Design review of a minibinder against a bacterial DUF4440 domain-containing protein

The starting design was a 64-residue minibinder that laid two helices across the strands of its target, a bacterial DUF4440 domain-containing protein.

Target sequence: MRFLGLIAFLFCFNVNAGELSAPQIAVEKYFEYFNNKDKNALDAALDKPFIFNISGKVTRWENYHDAVDFDGLEKSGWSYSRILKNELIYADEITAMVDVTFSRFNISNEPILKSEVVYFLVQRNGVWKIKSGFINGNVSLGR

Starting design: NDDDDDDEQERRDLKRQYRALIHYVKENKHKIKSPARKQHLKEIGDFFDEELKEYDNVIPRLLR

Folding the sequences together gives this model.
Amino acid sequence: MRFLGLIAFLFCFNVNAGELSAPQIAVEKYFEYFNNKDKNALDAALDKPFIFNISGKVTRWENYHDAVDFDGLEKSGWSYSRILKNELIYADEITAMVDVTFSRFNISNEPILKSEVVYFLVQRNGVWKIKSGFINGNVSLGR
Amino acid sequence: NDDDDDDEQERRDLKRQYRALIHYVKENKHKIKSPARKQHLKEIGDFFDEELKEYDNVIPRLLR
């Protein structure tokens, strides 16, 4: 590789790594609320009815309080989640898809699960909300 | 009536969004190198296609 090629390669990585779009930020906040077990903030972050597709099983919810059981999650070993990759794969003025790789960790900070989810987001009155999550893997909301 | 108009607009928006996402999947899944990720994107497109068909053929009755 020539010196100029290396510089261009580094600039491309920095541009992609340094800036999140509004839909990507909405997904970052969803994970933050989930880690804080903030059901009210989680419920407000979603467009109703919202849809989870987990390994082909589709569920539809009007209320996030019904969709998650944090006590059940913690009993199974979950302590927090961390986004490893956040990629905007589609966007228009009111629509987005965000491709996320994430890991779950136990109280000893050991990874217990790594999975991928694609989020479909919609914009409602200037606010990006998650409409659907398509999870590839055996991921639980504690229910 | 304002609530009814907003619901109708959201319904029209969702139909357009499903069409846009189905098109995106068709045009882009071949660019994905991982077979597992390619299959996942295909399944997402199939879900949107089925959702769009439900919008065209069946009106939900549970909310009446």

On the binder's first helix, Leu14, Gln17, Leu21 and Tyr24 covered a patch around target Tyr90, Met97 and Phe120. On its second, His40, Ile44, Phe47 and Phe48 gathered around target Phe134, flanked by salt bridges from binder Arg37 and Glu51. All structures and binding outcomes here were computed, and none was measured.

1. There was reason to expect that phenylalanine in place of His40 made binding weaker. The new ring lay against target Val118, Phe134, Ile135 and Asn136, but the histidine's hydrogen bond to the backbone of Phe134 was gone. Broader packing apparently did not repay that loss.

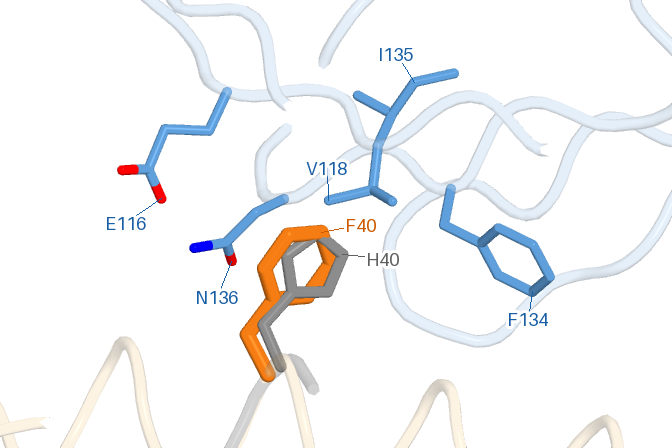
Phenylalanine (orange) in place of His40 (gray), with target Glu116, Val118, Phe134, Ile135 and Asn136 in blue. These views use one predicted model apiece and draw its polar contacts as dashes; the text follows the consensus of the predictions, so the two can differ.

2. Alanine in place of Leu21 seemed to hurt predicted binding. Alanine still touched target Met97 and Phe120 but no longer reached Tyr90 or Thr95, and binder Phe47 lost contact with target Ile51. A methyl group probably left this largely hydrophobic patch underfilled.

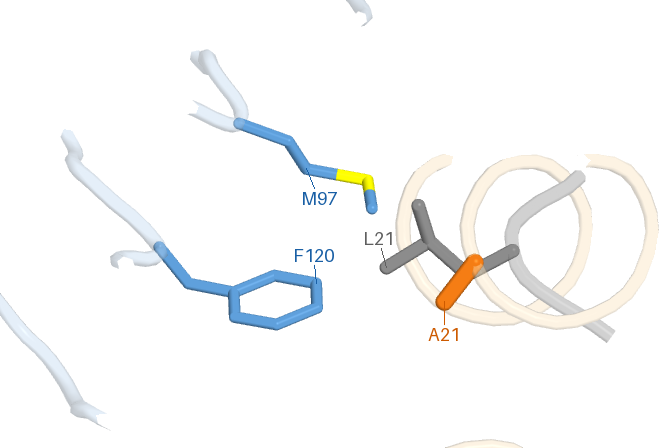
Alanine in place of Leu21 near target Met97 and Phe120, with the old binder overlaid on the new pose.

3. With glutamine in place of Arg64, the binder was predicted to hold the target more avidly than the starting design did. Neither residue made a lasting target contact from this terminal loop position, so the contacts did not explain the gain. The mutation was carried forward in the working design.

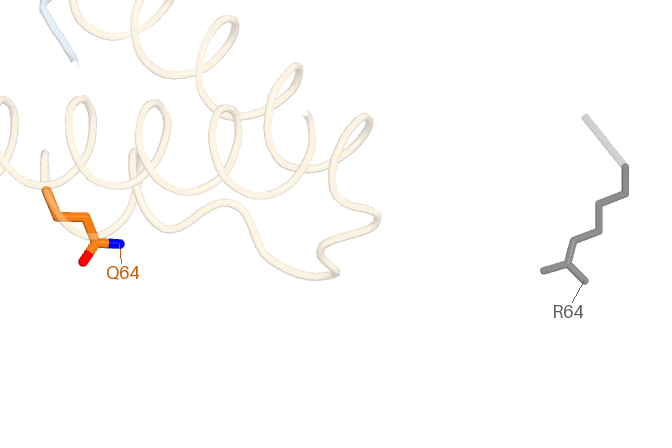
Glutamine in place of Arg64, with the old binder overlaid on the new pose and no target residue nearby.

4. Given histidine in place of Arg37, the model expected greatly diminished binding. The salt bridge to target Asp99 gave way to contact with Phe134 and a hydrogen bond to Asn136. The binder shifted, and its Glu10 and Asp13 lost the salt bridges they made in the working design to target Lys131 and Arg124. Histidine, shorter and mostly neutral, probably could not serve this acidic site.

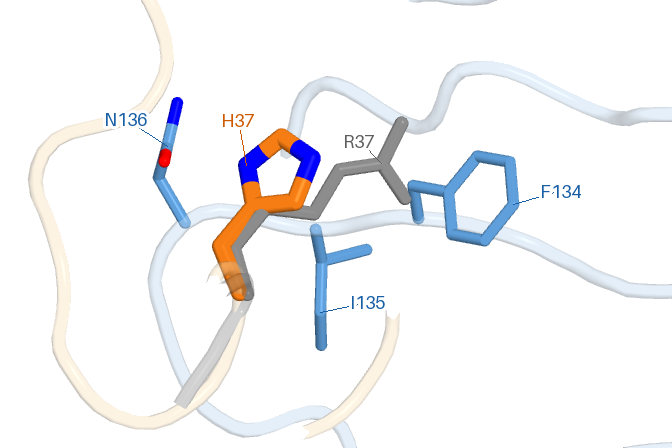
Histidine in place of Arg37 near target Phe134, Ile135 and Asn136, with the old binder overlaid on the new pose.

5. There was reason to expect much weaker binding from leucine in place of Phe47. The ring had rested on target Ile51, Val58 and Phe134, whereas leucine found no consistent partner. The salt bridge from binder Glu51 to target Arg60 also disappeared. Hydrophobicity without the ring's reach appeared insufficient.

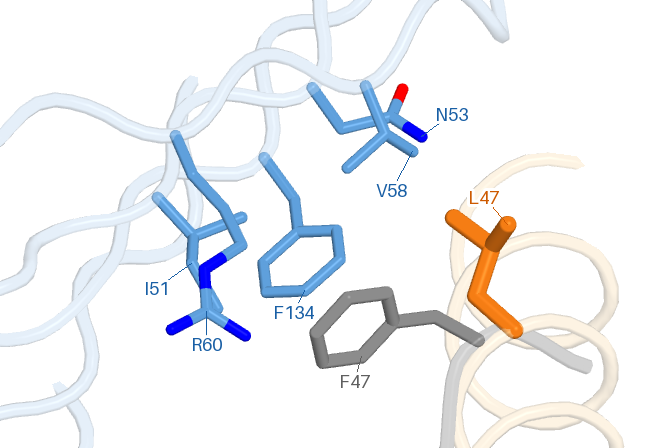
Leucine in place of Phe47, with target Ile51, Asn53, Val58, Arg60 and Phe134.

6. Lysine in place of Gln39 seemed to hurt modelled binding badly. Neither side chain engaged the target from this second-helix position, yet the binder moved. Its Asp13, His23 and Ile44 parted from target Arg124, Tyr90 and Phe120, respectively, while its first helix gained contacts with target Ile94. No direct contact accounted for the shift.

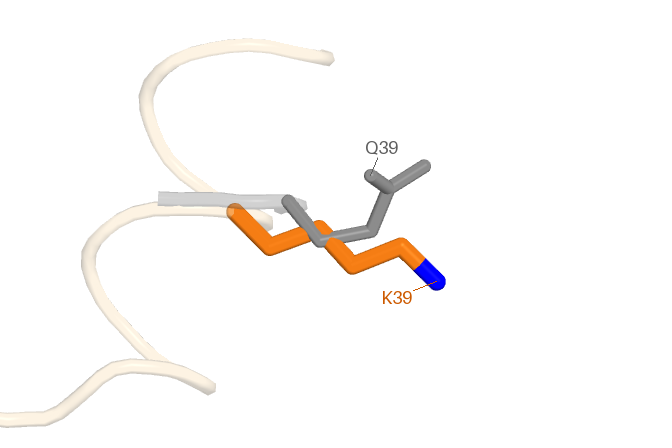
Lysine in place of Gln39, with no target residue close enough to draw.

7. The binder with aspartate in place of Phe47 was expected to bind far less avidly than the working design. Aspartate hydrogen-bonded to target Asn53 and still touched Phe134, but gave up Ile51 and Val58. One new polar bond here probably could not offset lost packing and a charge on a hydrophobic surface.

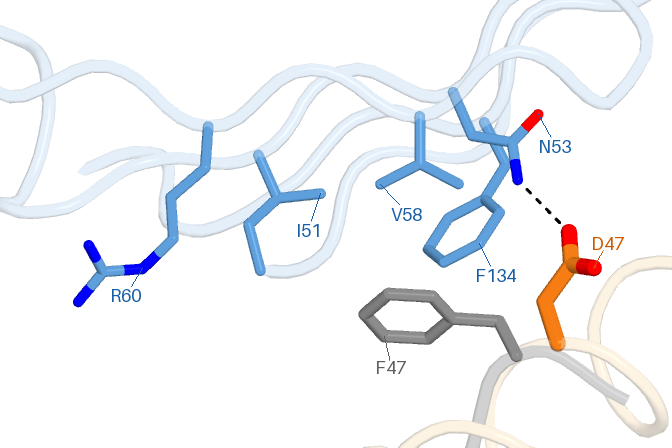
Aspartate in place of Phe47, with target Ile51, Asn53, Val58, Arg60 and Phe134.

8. Given tyrosine in place of Arg37, predicted binding fell sharply. The ring settled against target Val118 and Phe134, and the pairing with Asp99 was lost. As with histidine, the binder shifted and its Glu10 and Asp13 salt bridges broke. A new bridge from binder Arg16 to target Glu93 apparently did not compensate.

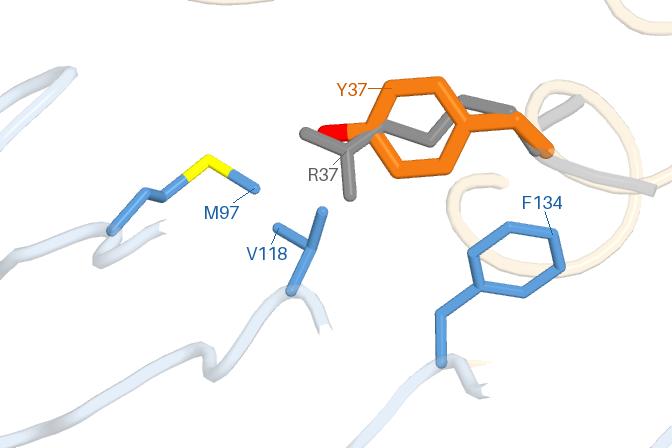
Tyrosine in place of Arg37 near target Met97, Val118 and Phe134, with the old binder overlaid on the new pose.

9. There were grounds to expect that threonine in place of His40 made binding much weaker. Threonine touched target Phe134 but lost the bond to its backbone and the contact with Asn136, although binder Arg37 gained a salt bridge to target Glu116. Both replacements for His40 had now lost that hydrogen bond, suggesting that it mattered.

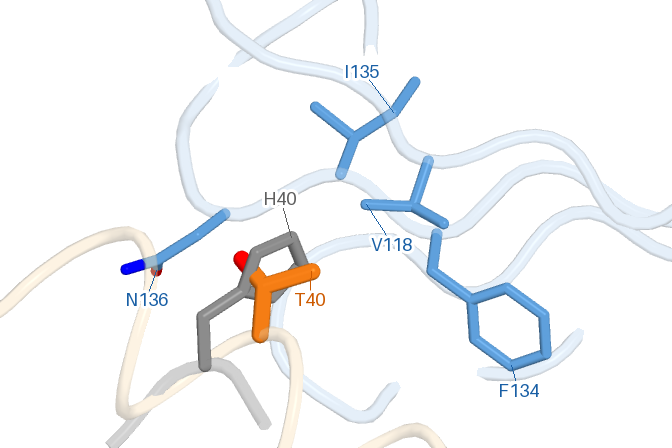
Threonine in place of His40, with target Val118, Phe134, Ile135 and Asn136.

10. Methionine in place of Phe47 appeared to do severe harm to computed binding. The binder could not be placed reliably, so no new contacts could be read. Together with leucine and aspartate, the result suggested that target Ile51, Val58 and Phe134 preferred a broad, rigid ring.

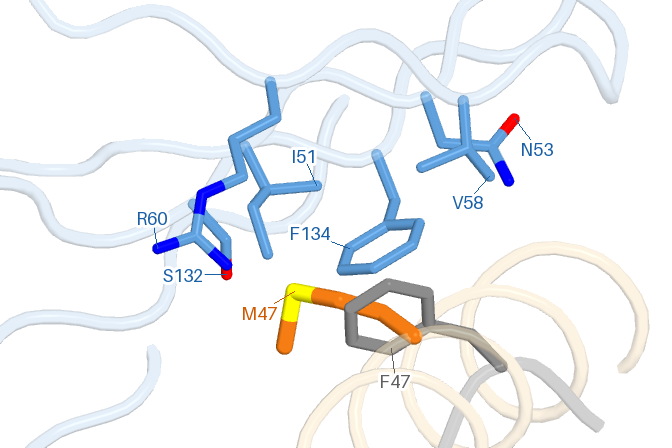
Methionine in place of Phe47, with target Ile51, Asn53, Val58, Arg60, Ser132 and Phe134.

11. With isoleucine in place of Tyr24, the binder was predicted to bind far less avidly than the working design. Tyrosine had leaned on target Ile89, while isoleucine met Tyr90, Thr95 and Met97 in a shifted pose. The salt bridges from binder Glu10 and Asp13 broke, so the new packing may have cost the first helix a better alignment.

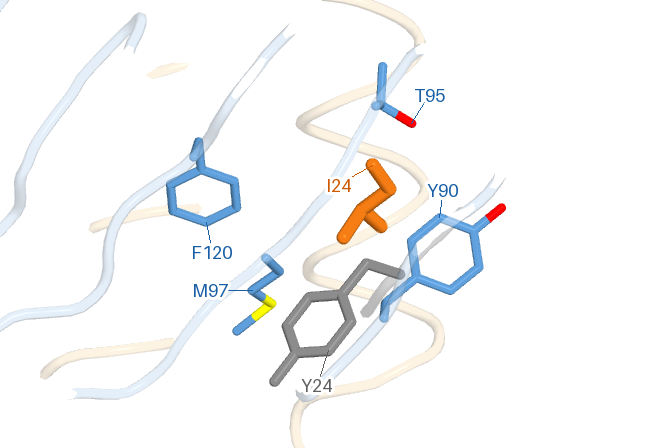
Isoleucine in place of Tyr24 near target Tyr90, Thr95, Met97 and Phe120, with the old binder overlaid on the new pose.

12. Given serine in place of Ile44, the model expected greatly reduced binding. Isoleucine had covered target Val118, Phe120 and Phe134 in the middle of the site, and the variant had no dependable placement. A small polar side chain probably left that hydrophobic centre unfilled.

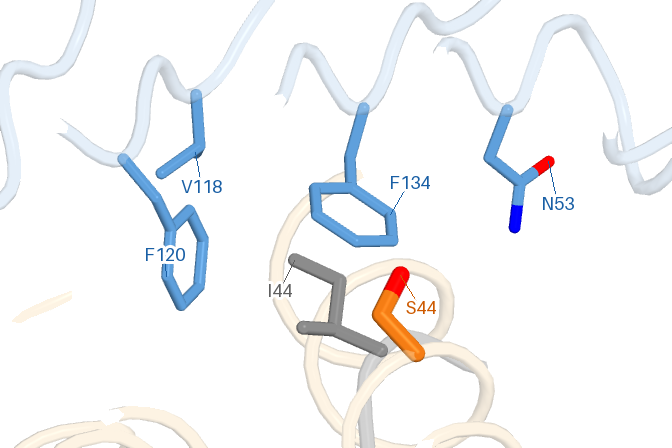
Serine in place of Ile44, with target Asn53, Val118, Phe120 and Phe134.

13. There was reason to expect that lysine in place of Arg37 weakened binding. Lysine paired with target Glu116 instead of Asp99 and came near the like charge of target Lys85. Binder Glu10 and Asp13 again lost their salt bridges. Keeping a positive charge may explain why the penalty was smaller than for histidine or tyrosine.

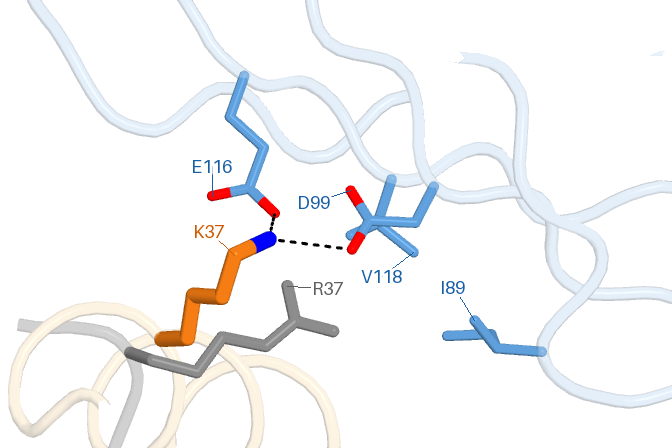
Lysine in place of Arg37, with target Ile89, Asp99, Glu116 and Val118.

14. Glutamine in place of Glu10 seemed to hurt predicted binding greatly. The salt bridge to target Lys131 vanished, and the neutral amide found no stable partner. The binder shifted, separating its Asp13 from target Arg124. Since the two side chains are similar in size, the missing charge was the likely cause.

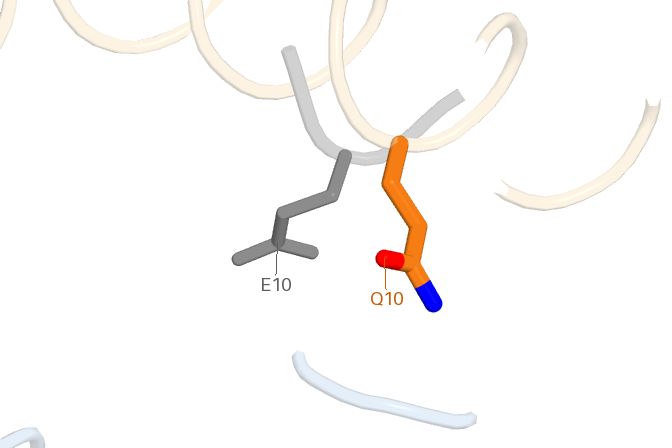
Glutamine in place of Glu10, with the old binder overlaid on the new pose and no target residue nearby.

15. The binder with glutamate in place of Phe48 was expected to bind much less avidly than the working design. Phenylalanine had lain against target Phe120, and the variant's position was too uncertain to assign contacts. Burying a carboxylate against that aromatic ring would plausibly be costly.

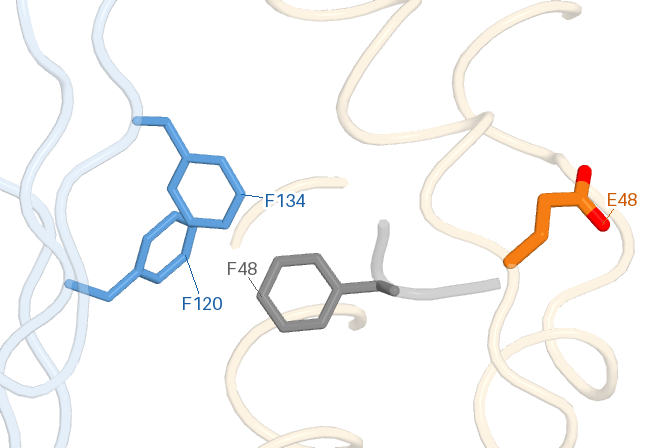
Glutamate in place of Phe48 near target Phe120 and Phe134, with the variant overlaid on the earlier design's pose.

16. Given leucine in place of Ile44, modelled binding was greatly diminished. As with serine, no trustworthy pose emerged. Leucine preserves size and hydrophobicity, so the fit against target Val118, Phe120 and Phe134 may have depended on isoleucine's branching close to the backbone.

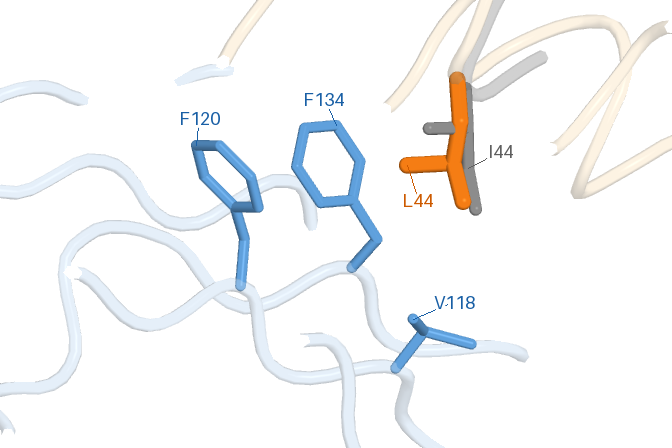
Leucine in place of Ile44, with target Val118, Phe120 and Phe134.

17. There was reason to expect that methionine in place of Gln17 made binding stronger. Methionine kept the contact with target Phe120 and added Lys131. Binder Glu10, Leu21 and Phe48 also gained contacts with target Pro49, Phe120 and Phe134, respectively. A flexible nonpolar chain probably suited the aromatic ring and the lysine's hydrocarbon stem better than an amide did. The mutation was kept.

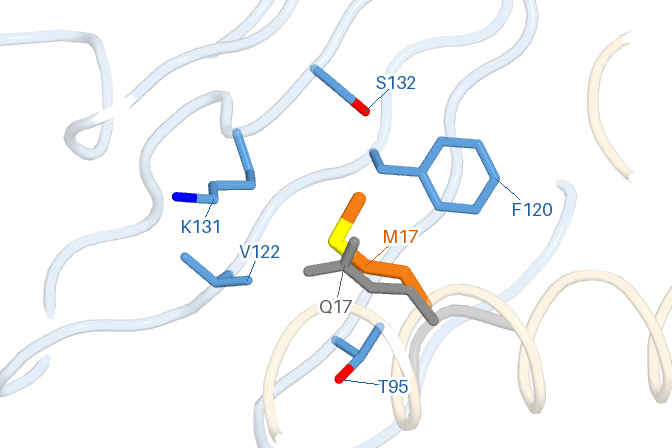
Methionine in place of Gln17, with target Thr95, Phe120, Val122, Lys131 and Ser132.

The best design overall carried methionine in place of Gln17 and glutamine in place of Arg64. It was predicted to bind far better than the starting design, with a confidently modelled interface.

Final design: NDDDDDDEQERRDLKRMYRALIHYVKENKHKIKSPARKQHLKEIGDFFDEELKEYDNVIPRLLQ

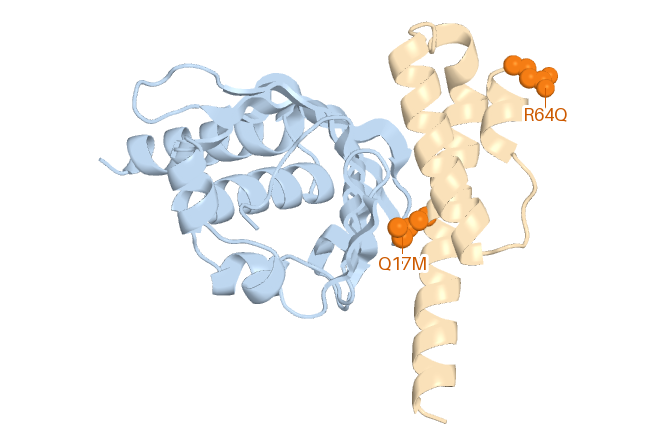
The final complex, with the target pale blue, the binder pale orange, and binder Met17 and Gln64 as orange spheres.

The predictions favored a binder that covered target Phe120, Phe134 and their neighbours with closely fitted hydrophobic side chains: methionine at binder position 17, leucine at 21, isoleucine at 44 and phenylalanine at 47 and 48, with tyrosine at 24 reaching target Ile89. Around that core they favored histidine at 40 to bond with the backbone of target Phe134, arginine at 37 for target Asp99, and glutamate at 10 for target Lys131. The salt bridges from binder Asp13 and Glu51 were present in the final design but never tested directly. Glutamine was preferred to the basic alternatives at binder positions 39 and 64, for unexplained reasons. The predictions argued against shrinking, reshaping or charging the hydrophobic core, and against trading the polar anchors around it for extra packing.